The target is a prophage protein from Enterobacteriaceae.

Target sequence: MHKIPFDVLVHSENALILAKEMDALLLKLIDVPESGDESDSMMFSAVRTLLTPVINELNTVMAIHENNNSPHTGE

Starting minibinder: NTAEEARREVRRIRRAIREAKRLSRQTDDPVRDWWLGALDALDVILDVLQEMADTIAEGGGSAAGLTPVVAEARPDVTRLIARARRAAAEAQ

The two are predicted to dock like this:
Amino acid sequence: MHKIPFDVLVHSENALILAKEMDALLLKLIDVPESGDESDSMMFSAVRTLLTPVINELNTVMAIHENNNSPHTGE
Amino acid sequence: NTAEEARREVRRIRRAIREAKRLSRQTDDPVRDWWLGALDALDVILDVLQEMADTIAEGGGSAAGLTPVVAEARPDVTRLIARARRAAAEAQ
């Protein structure tokens, strides 16, 4: 893996944060008691199943690039 | 209301995704296509979420009527993630 410029790494981390914010929004919509409509909650849950593999890929990218740009002090 | 708050958040998130994609395209990093694939998948999901928020906010029905939209989005997201995984394997 090539070392990633810091600015690009920061923006990739922002993408993961954005994916997690979308997940949090979906959880809020699922948990809204005012609707009382379980069908809506099930649809928001279905959308979350689309989001999970995307978050998994973003976590993987960040883990790889954090290791490649690791602040490891030399040994 | 919650639906209007969701529409505002969708707009904010879409702008941030577009900026992240713009910056990713400017890099010459071998994993660039990995990031772009994941971000493209987020866009597809965000479109579905926007449609749900719009439907609820407009008072025209419930999100349950969007079952075909979710079903159509699933193969698109799956394809984008598979392509991103292939790009990641080639970069390594």
């Amino acid at each position: 893996m090539h070392k990633i410029p810091f600015d690009v790494l920061v923006h990739s981390e922002n993408a993961l944060i954005l994916a997690k914010e979308m997940d949090a929004l979906l959880l809020k919509l699922i948990d809204v008691p005012e609707s009382g409509d379980e069908s809506d909650s099930m649809m928001f849950s279905a959308v979350r199943t689309l989001l999970t593999p995307v978050i998994n890929e973003l976590n993987t990218v960040m883990a790889i690039h954090e290791n490649n740009n690791s602040p490891h002090t030399g040994e | 209301n919650t639906a209007e708050e969701a529409r505002r958040e969708v707009r904010r998130i879409r702008r941030a995704i577009r900026e992240a994609k713009r910056l990713s395209r400017q890099t010459d990093d071998p994993v660039r296509d990995w990031w772009l694939g994941a971000l493209d998948a987020l866009d597809v999901i965000l479109d579905v979420l926007q449609e749900m928020a719009d439907t609820i906010a407009e008072g025209g029905g419930s999100a349950a009527g969007l079952t075909p939209v979710v079903a159509e989005a699933r193969p698109d997201v799956t394809r984008l993630i598979a392509r991103a995984r292939r790009a990641a394997a080639e970069a390594q």

Every structure and every effect on binding described here is a computer model's prediction, not a measurement.

## Trial 1: Leu49Lys

Problem: What does Leu49Lys do in the binder's second helix?

Solution: It is predicted to diminish binding, so the starting design remains the parent, the best so far. Leu49 rests against target Leu25 and Leu26, whereas the lysine variant cannot be placed reliably. A charge probably suits this greasy patch poorly.

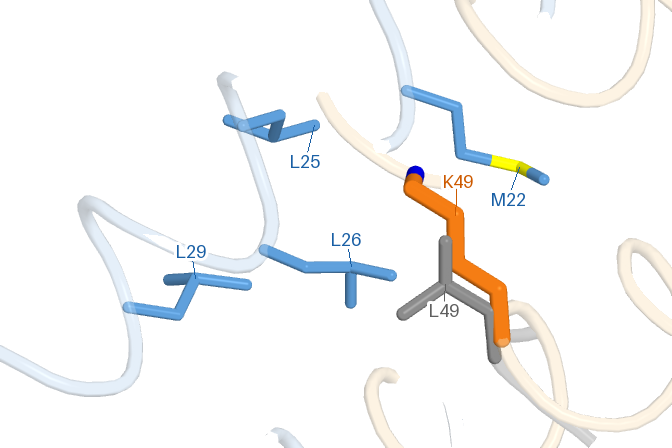
Leu49Lys, old side chain in gray and new in orange, with target Met22, Leu25, Leu26 and Leu29 in blue. In every panel, a dashed line is a polar contact in that particular model; the discussion ignores those that don't recur across predictions.

## Trial 2: Ala38Lys

Problem: How does Ala38Lys, in the same helix, fare?

Solution: Computed binding goes down, and the parent stays. Ala38 sits against target Leu58, and with lysine no convincing complex emerges. A long, charged side chain may be hard to bury here.

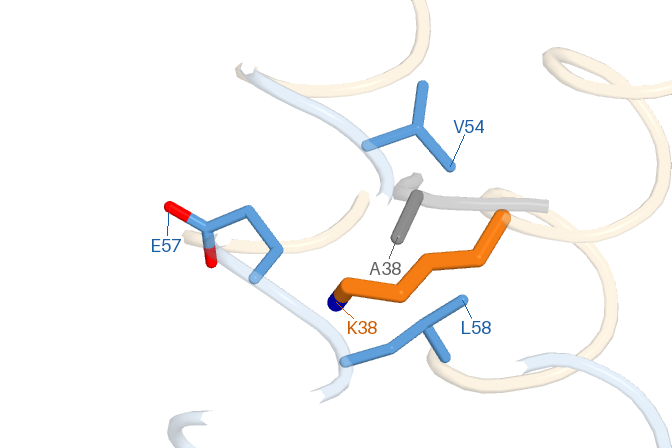
Ala38Lys beside target Val54, Glu57 and Leu58.

## Trial 3: Trp34Tyr

Problem: What follows from Trp34Tyr in helix 2?

Solution: The change is predicted to be tolerated, but is not kept. Trp34 hydrogen-bonds to target Glu57 and covers Thr60, Val61 and Ile64. Tyrosine touches target Glu57 and Val61 and hydrogen-bonds to the Glu57 backbone, suggesting that either aromatic ring can serve.

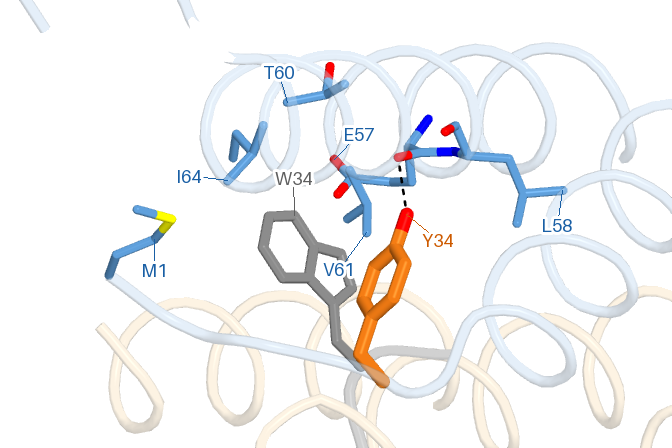
Trp34Tyr with target Glu57, Thr60, Val61 and Ile64.

## Trial 4: Leu39Ala

Problem: What is the effect of Leu39Ala in helix 2?

Solution: It is predicted to be harmful and is dropped. Leu39 meets target Ala15, while the variant's placement is uncertain. Alanine is probably too short to fill the space opposite such a small residue.

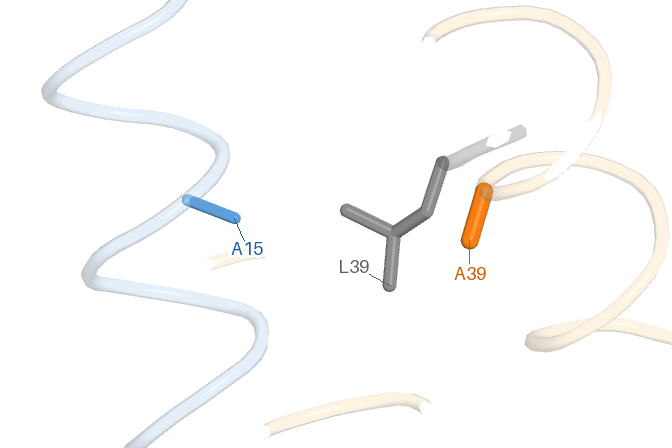
Leu39Ala near target Ala15.

## Trial 5: Leu66Ile

Problem: How does Leu66Ile, in the loop before helix 3, compare with the parent?

Solution: The variant is a poorer predicted binder and is set aside. Leu66 only grazes target Met43, and the isoleucine variant has no dependable modelled position. The contacts do not explain this result.

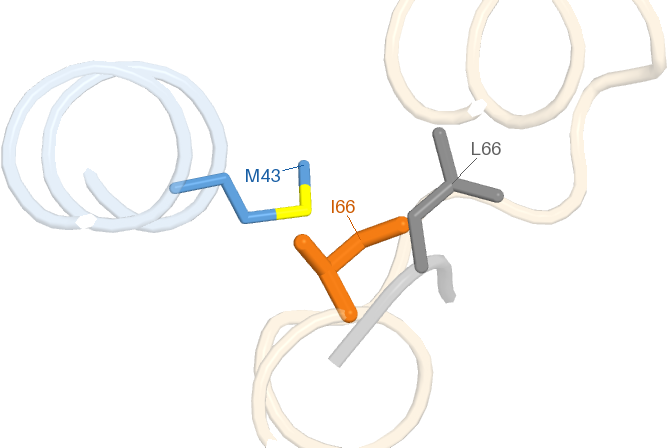
Leu66Ile near target Met43.

## Trial 6: Ala64Leu + Leu66Ile + Arg85Tyr

Problem: What does Ala64Leu + Leu66Ile + Arg85Tyr do across that loop and helix 3?

Solution: The set is predicted to be damaging, so the parent stands. Ala64 has a backbone hydrogen bond with target Asp40, Leu66 brushes target Met43, and Arg85 forms a salt bridge with target Glu57. The new contacts are uncertain. Leu66Ile is unfavorable alone, but this trial cannot divide the blame.

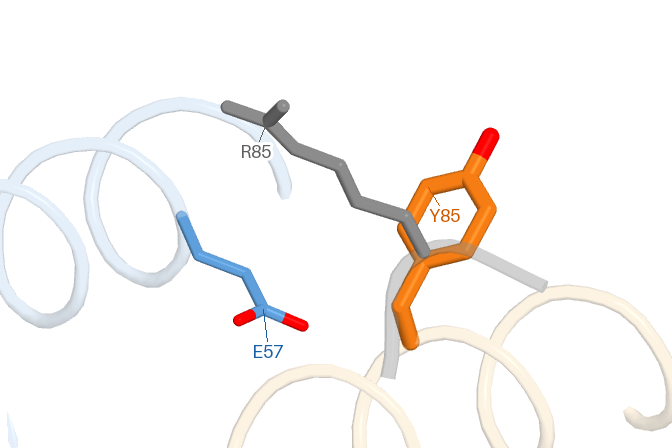
Arg85Tyr, from the combined change, with target Glu57.

## Trial 7: Ala41Gln + Leu42Arg + Ile45Val

Problem: How does Ala41Gln + Leu42Arg + Ile45Val in helix 2 turn out?

Solution: Computed binding falls, and the set is discarded. Ala41 hardly reaches target Val54, but Leu42 contacts target Ala19, Met22 and Val54, and Ile45 contacts target Met22, Leu50 and Leu51. No trustworthy complex is predicted for the variant. Burying arginine is a plausible cause, though no change is tested alone.

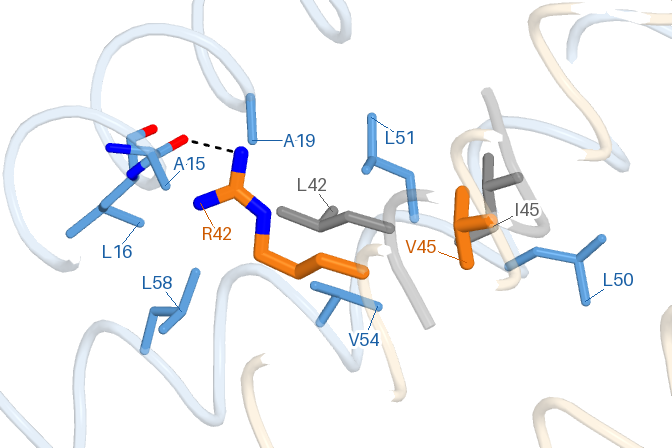
Leu42Arg + Ile45Val among target Ala19, Leu50, Leu51 and Val54.

## Trial 8: Arg85Asn

Problem: What happens with Arg85Asn in helix 3?

Solution: It is predicted to diminish binding and is not adopted. Arg85 lies against target Glu57 and pairs with its negative charge. The variant's contacts are unclear, but short, neutral asparagine cannot form that salt bridge.

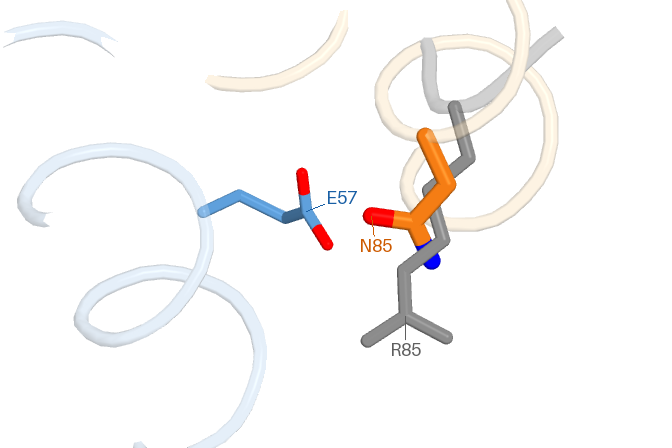
Arg85Asn, overlaid on the parent's pose, with target Glu57.

## Trial 9: Arg85Leu

Problem: And what of Arg85Leu?

Solution: This too is a poorer predicted binder, leaving the parent in place. The model finds no secure arrangement for it. Leucine offers nonpolar bulk, which apparently cannot replace arginine's pairing with target Glu57.

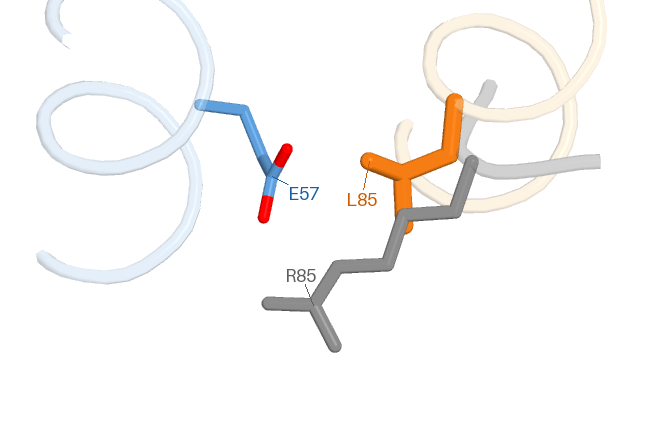
Arg85Leu beside target Glu57.

## Trial 10: Arg85Tyr

Problem: How does Arg85Tyr behave on its own?

Solution: It is predicted to be harmful, so arginine stays. Tyrosine could in principle hydrogen-bond to target Glu57, yet the variant's placement is doubtful. All three replacements remove the positive charge, suggesting that the salt bridge matters.

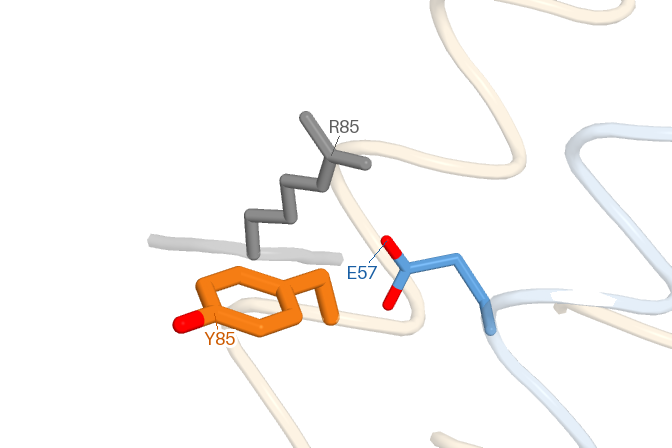
Arg85Tyr beside target Glu57.

## Trial 11: Asp29Val

Problem: What does Asp29Val do in the loop after helix 1?

Solution: It is predicted to be harmless, but is not carried forward. Aspartate skims target Ile4 and His65, and valine just as lightly touches target Lys3, Ile4 and Pro5. Contacts elsewhere come and go, but neither side chain seems to contribute much.

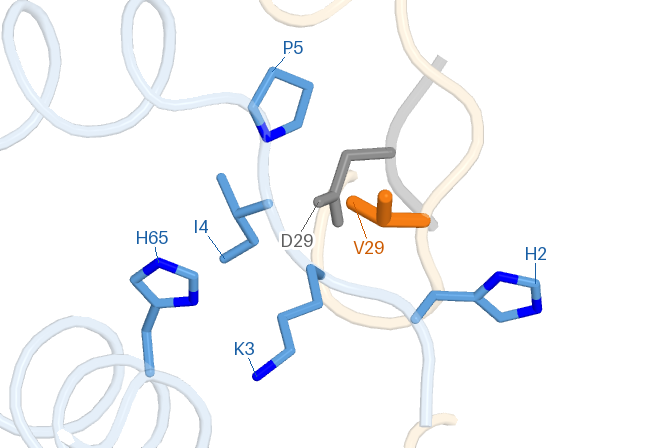
Asp29Val with target Lys3, Ile4, Pro5 and His65.

## Trial 12: Ala6Gly

Problem: How does Ala6Gly in helix 1 fare?

Solution: Computed binding is about level, and the parent is retained. Alanine scarcely meets target Leu25, and glycine scarcely meets target Met22, so the methyl group probably adds little.

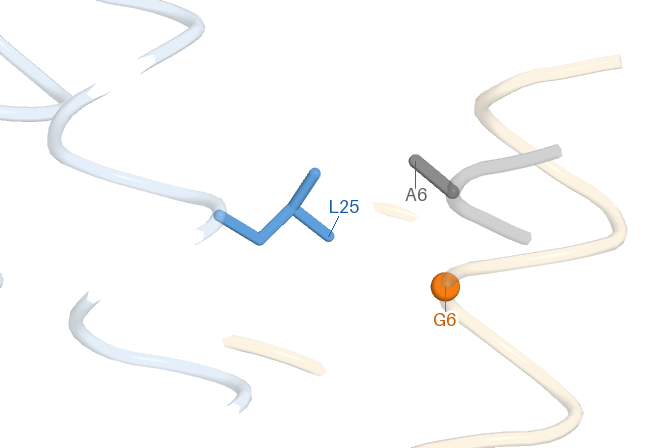
Ala6Gly near target Leu25.

## Trial 13: Ile13Leu + Ser24Leu + Leu39Tyr

Problem: What comes of Ile13Leu + Ser24Leu + Leu39Tyr, spanning helices 1 and 2?

Solution: The set is predicted to boost binding greatly, and this variant becomes the parent. Where Ile13 touches target Met22, Leu13 lies against target Ala15, Leu18 and Ala19. Ser24 has no steady partner, but Leu24 reaches target Val8. Tyr39 keeps the contact with target Ala15 and adds Leu58.

Fuller nonpolar packing may outweigh the costs: binder Glu5 loses its salt bridge to target Lys28, and binder Glu9 nears the like-charged target Glu21. No single change can take the credit.

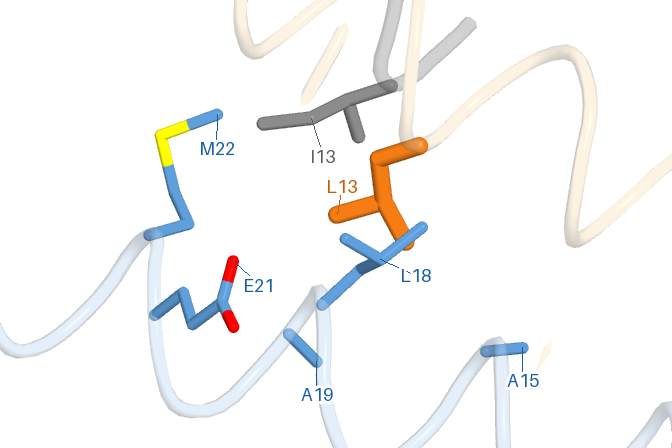
Ile13Leu among target Ala15, Leu18, Ala19 and Met22.

## Trial 14: Ala6Leu

Problem: What is the effect of Ala6Leu in helix 1?

Solution: It is predicted to be advantageous and joins the parent. Alanine only brushes target Leu25, whereas leucine settles against target Leu29 and Phe44. Binder Glu5 also regains its salt bridge to target Lys28. Leucine apparently reaches a hydrophobic patch too distant for alanine or glycine.

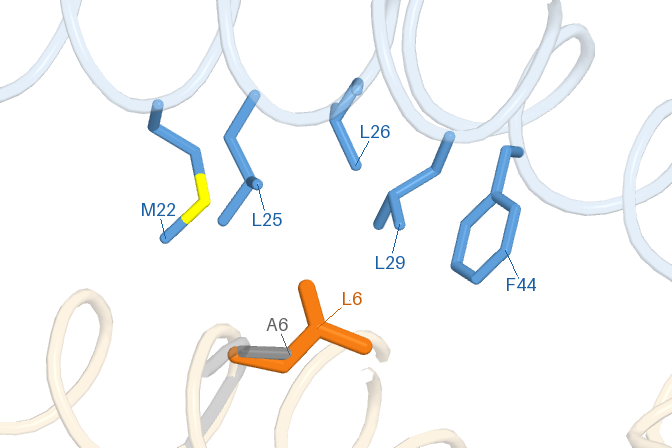
Ala6Leu with target Leu25, Leu29 and Phe44.

## Trial 15: Thr2Asn + Val48Ile + Val77Arg

Problem: How does Thr2Asn + Val48Ile + Val77Arg, one change per helix, turn out?

Solution: Computed binding goes down, and none of these changes is kept. Like Thr2, Asn2 touches target Leu29 and hydrogen-bonds with target Glu34, though now through backbone. Binder position 48 stays marginal, near target Val47. Val77 grazes target Leu50 and Val54, while Arg77 presses on both and hydrogen-bonds to the target backbone at Thr49 and Leu50.

Binder Leu6, meanwhile, trades target Leu29 for Met22. That shift or arginine's charge amid nonpolar residues may be costly, but the contacts do not settle the cause.

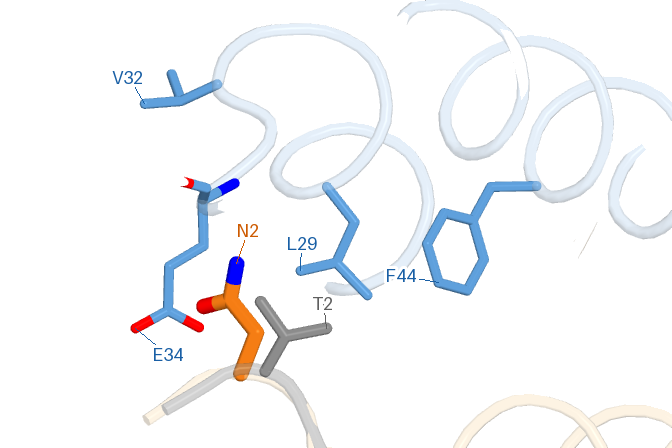
Thr2Asn with target Leu29, Val32, Glu34 and Phe44.

## Trial 16: Val31Thr

Problem: What does Val31Thr do at the start of helix 2?

Solution: It gives a better predicted binder and is kept. Valine touches target Ile4 and His65; threonine touches target Val61 and His65 and hydrogen-bonds to the histidine. Binder Trp35 also gains a hydrogen bond to target His65, and binder Tyr39 gains one to the backbone of target Ser12. Threonine probably helps by offering the histidine a hydroxyl while keeping valine's shape.

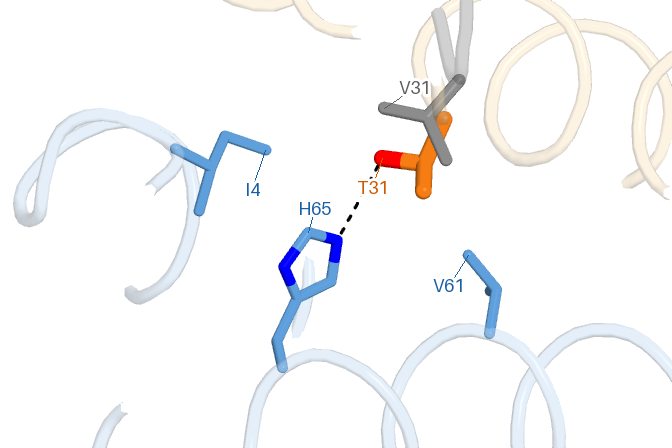
Val31Thr with target Ile4, Val61 and His65.

## What the predictions favor

The best design overall carries Ala6Leu + Ile13Leu + Ser24Leu + Val31Thr + Leu39Tyr and is a far better predicted binder than the start.

Final sequence: NTAEELRREVRRLRRAIREAKRLLRQTDDPTRDWWLGAYDALDVILDVLQEMADTIAEGGGSAAGLTPVVAEARPDVTRLIARARRAAAEAQ

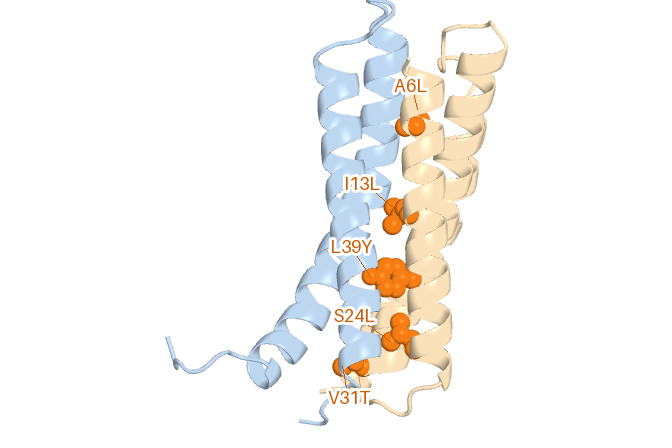
The whole final complex, with the target pale blue, the binder pale orange and side chains that differ from the start as orange spheres.

The predictions favor a broad nonpolar face against the target's helices. Binder helix 2 supplies its center, with an aromatic ring at 34, Trp35, a small Ala38, a bulky residue at 39, and hydrophobic Leu42, Ile45, Leu49 and Met52. Helix 1 extends it with leucine at 6 and at 13 and 24, the latter pair supported only together with Tyr39.

Around this face, the models favor matched polar partners, notably binder Thr31 with target His65 and binder Arg85 with target Glu57. Hydrogen bonds also persist from binder Ser62 and Ala63 to target Asp40, and from binder Arg74 to target Thr49.

In the binder, the predictions argue against lysine at 38 or 49, alanine at 39, isoleucine at 66 and neutral replacements for Arg85. Arginine at 42 or 77 is also suspect, although each appears only alongside other changes.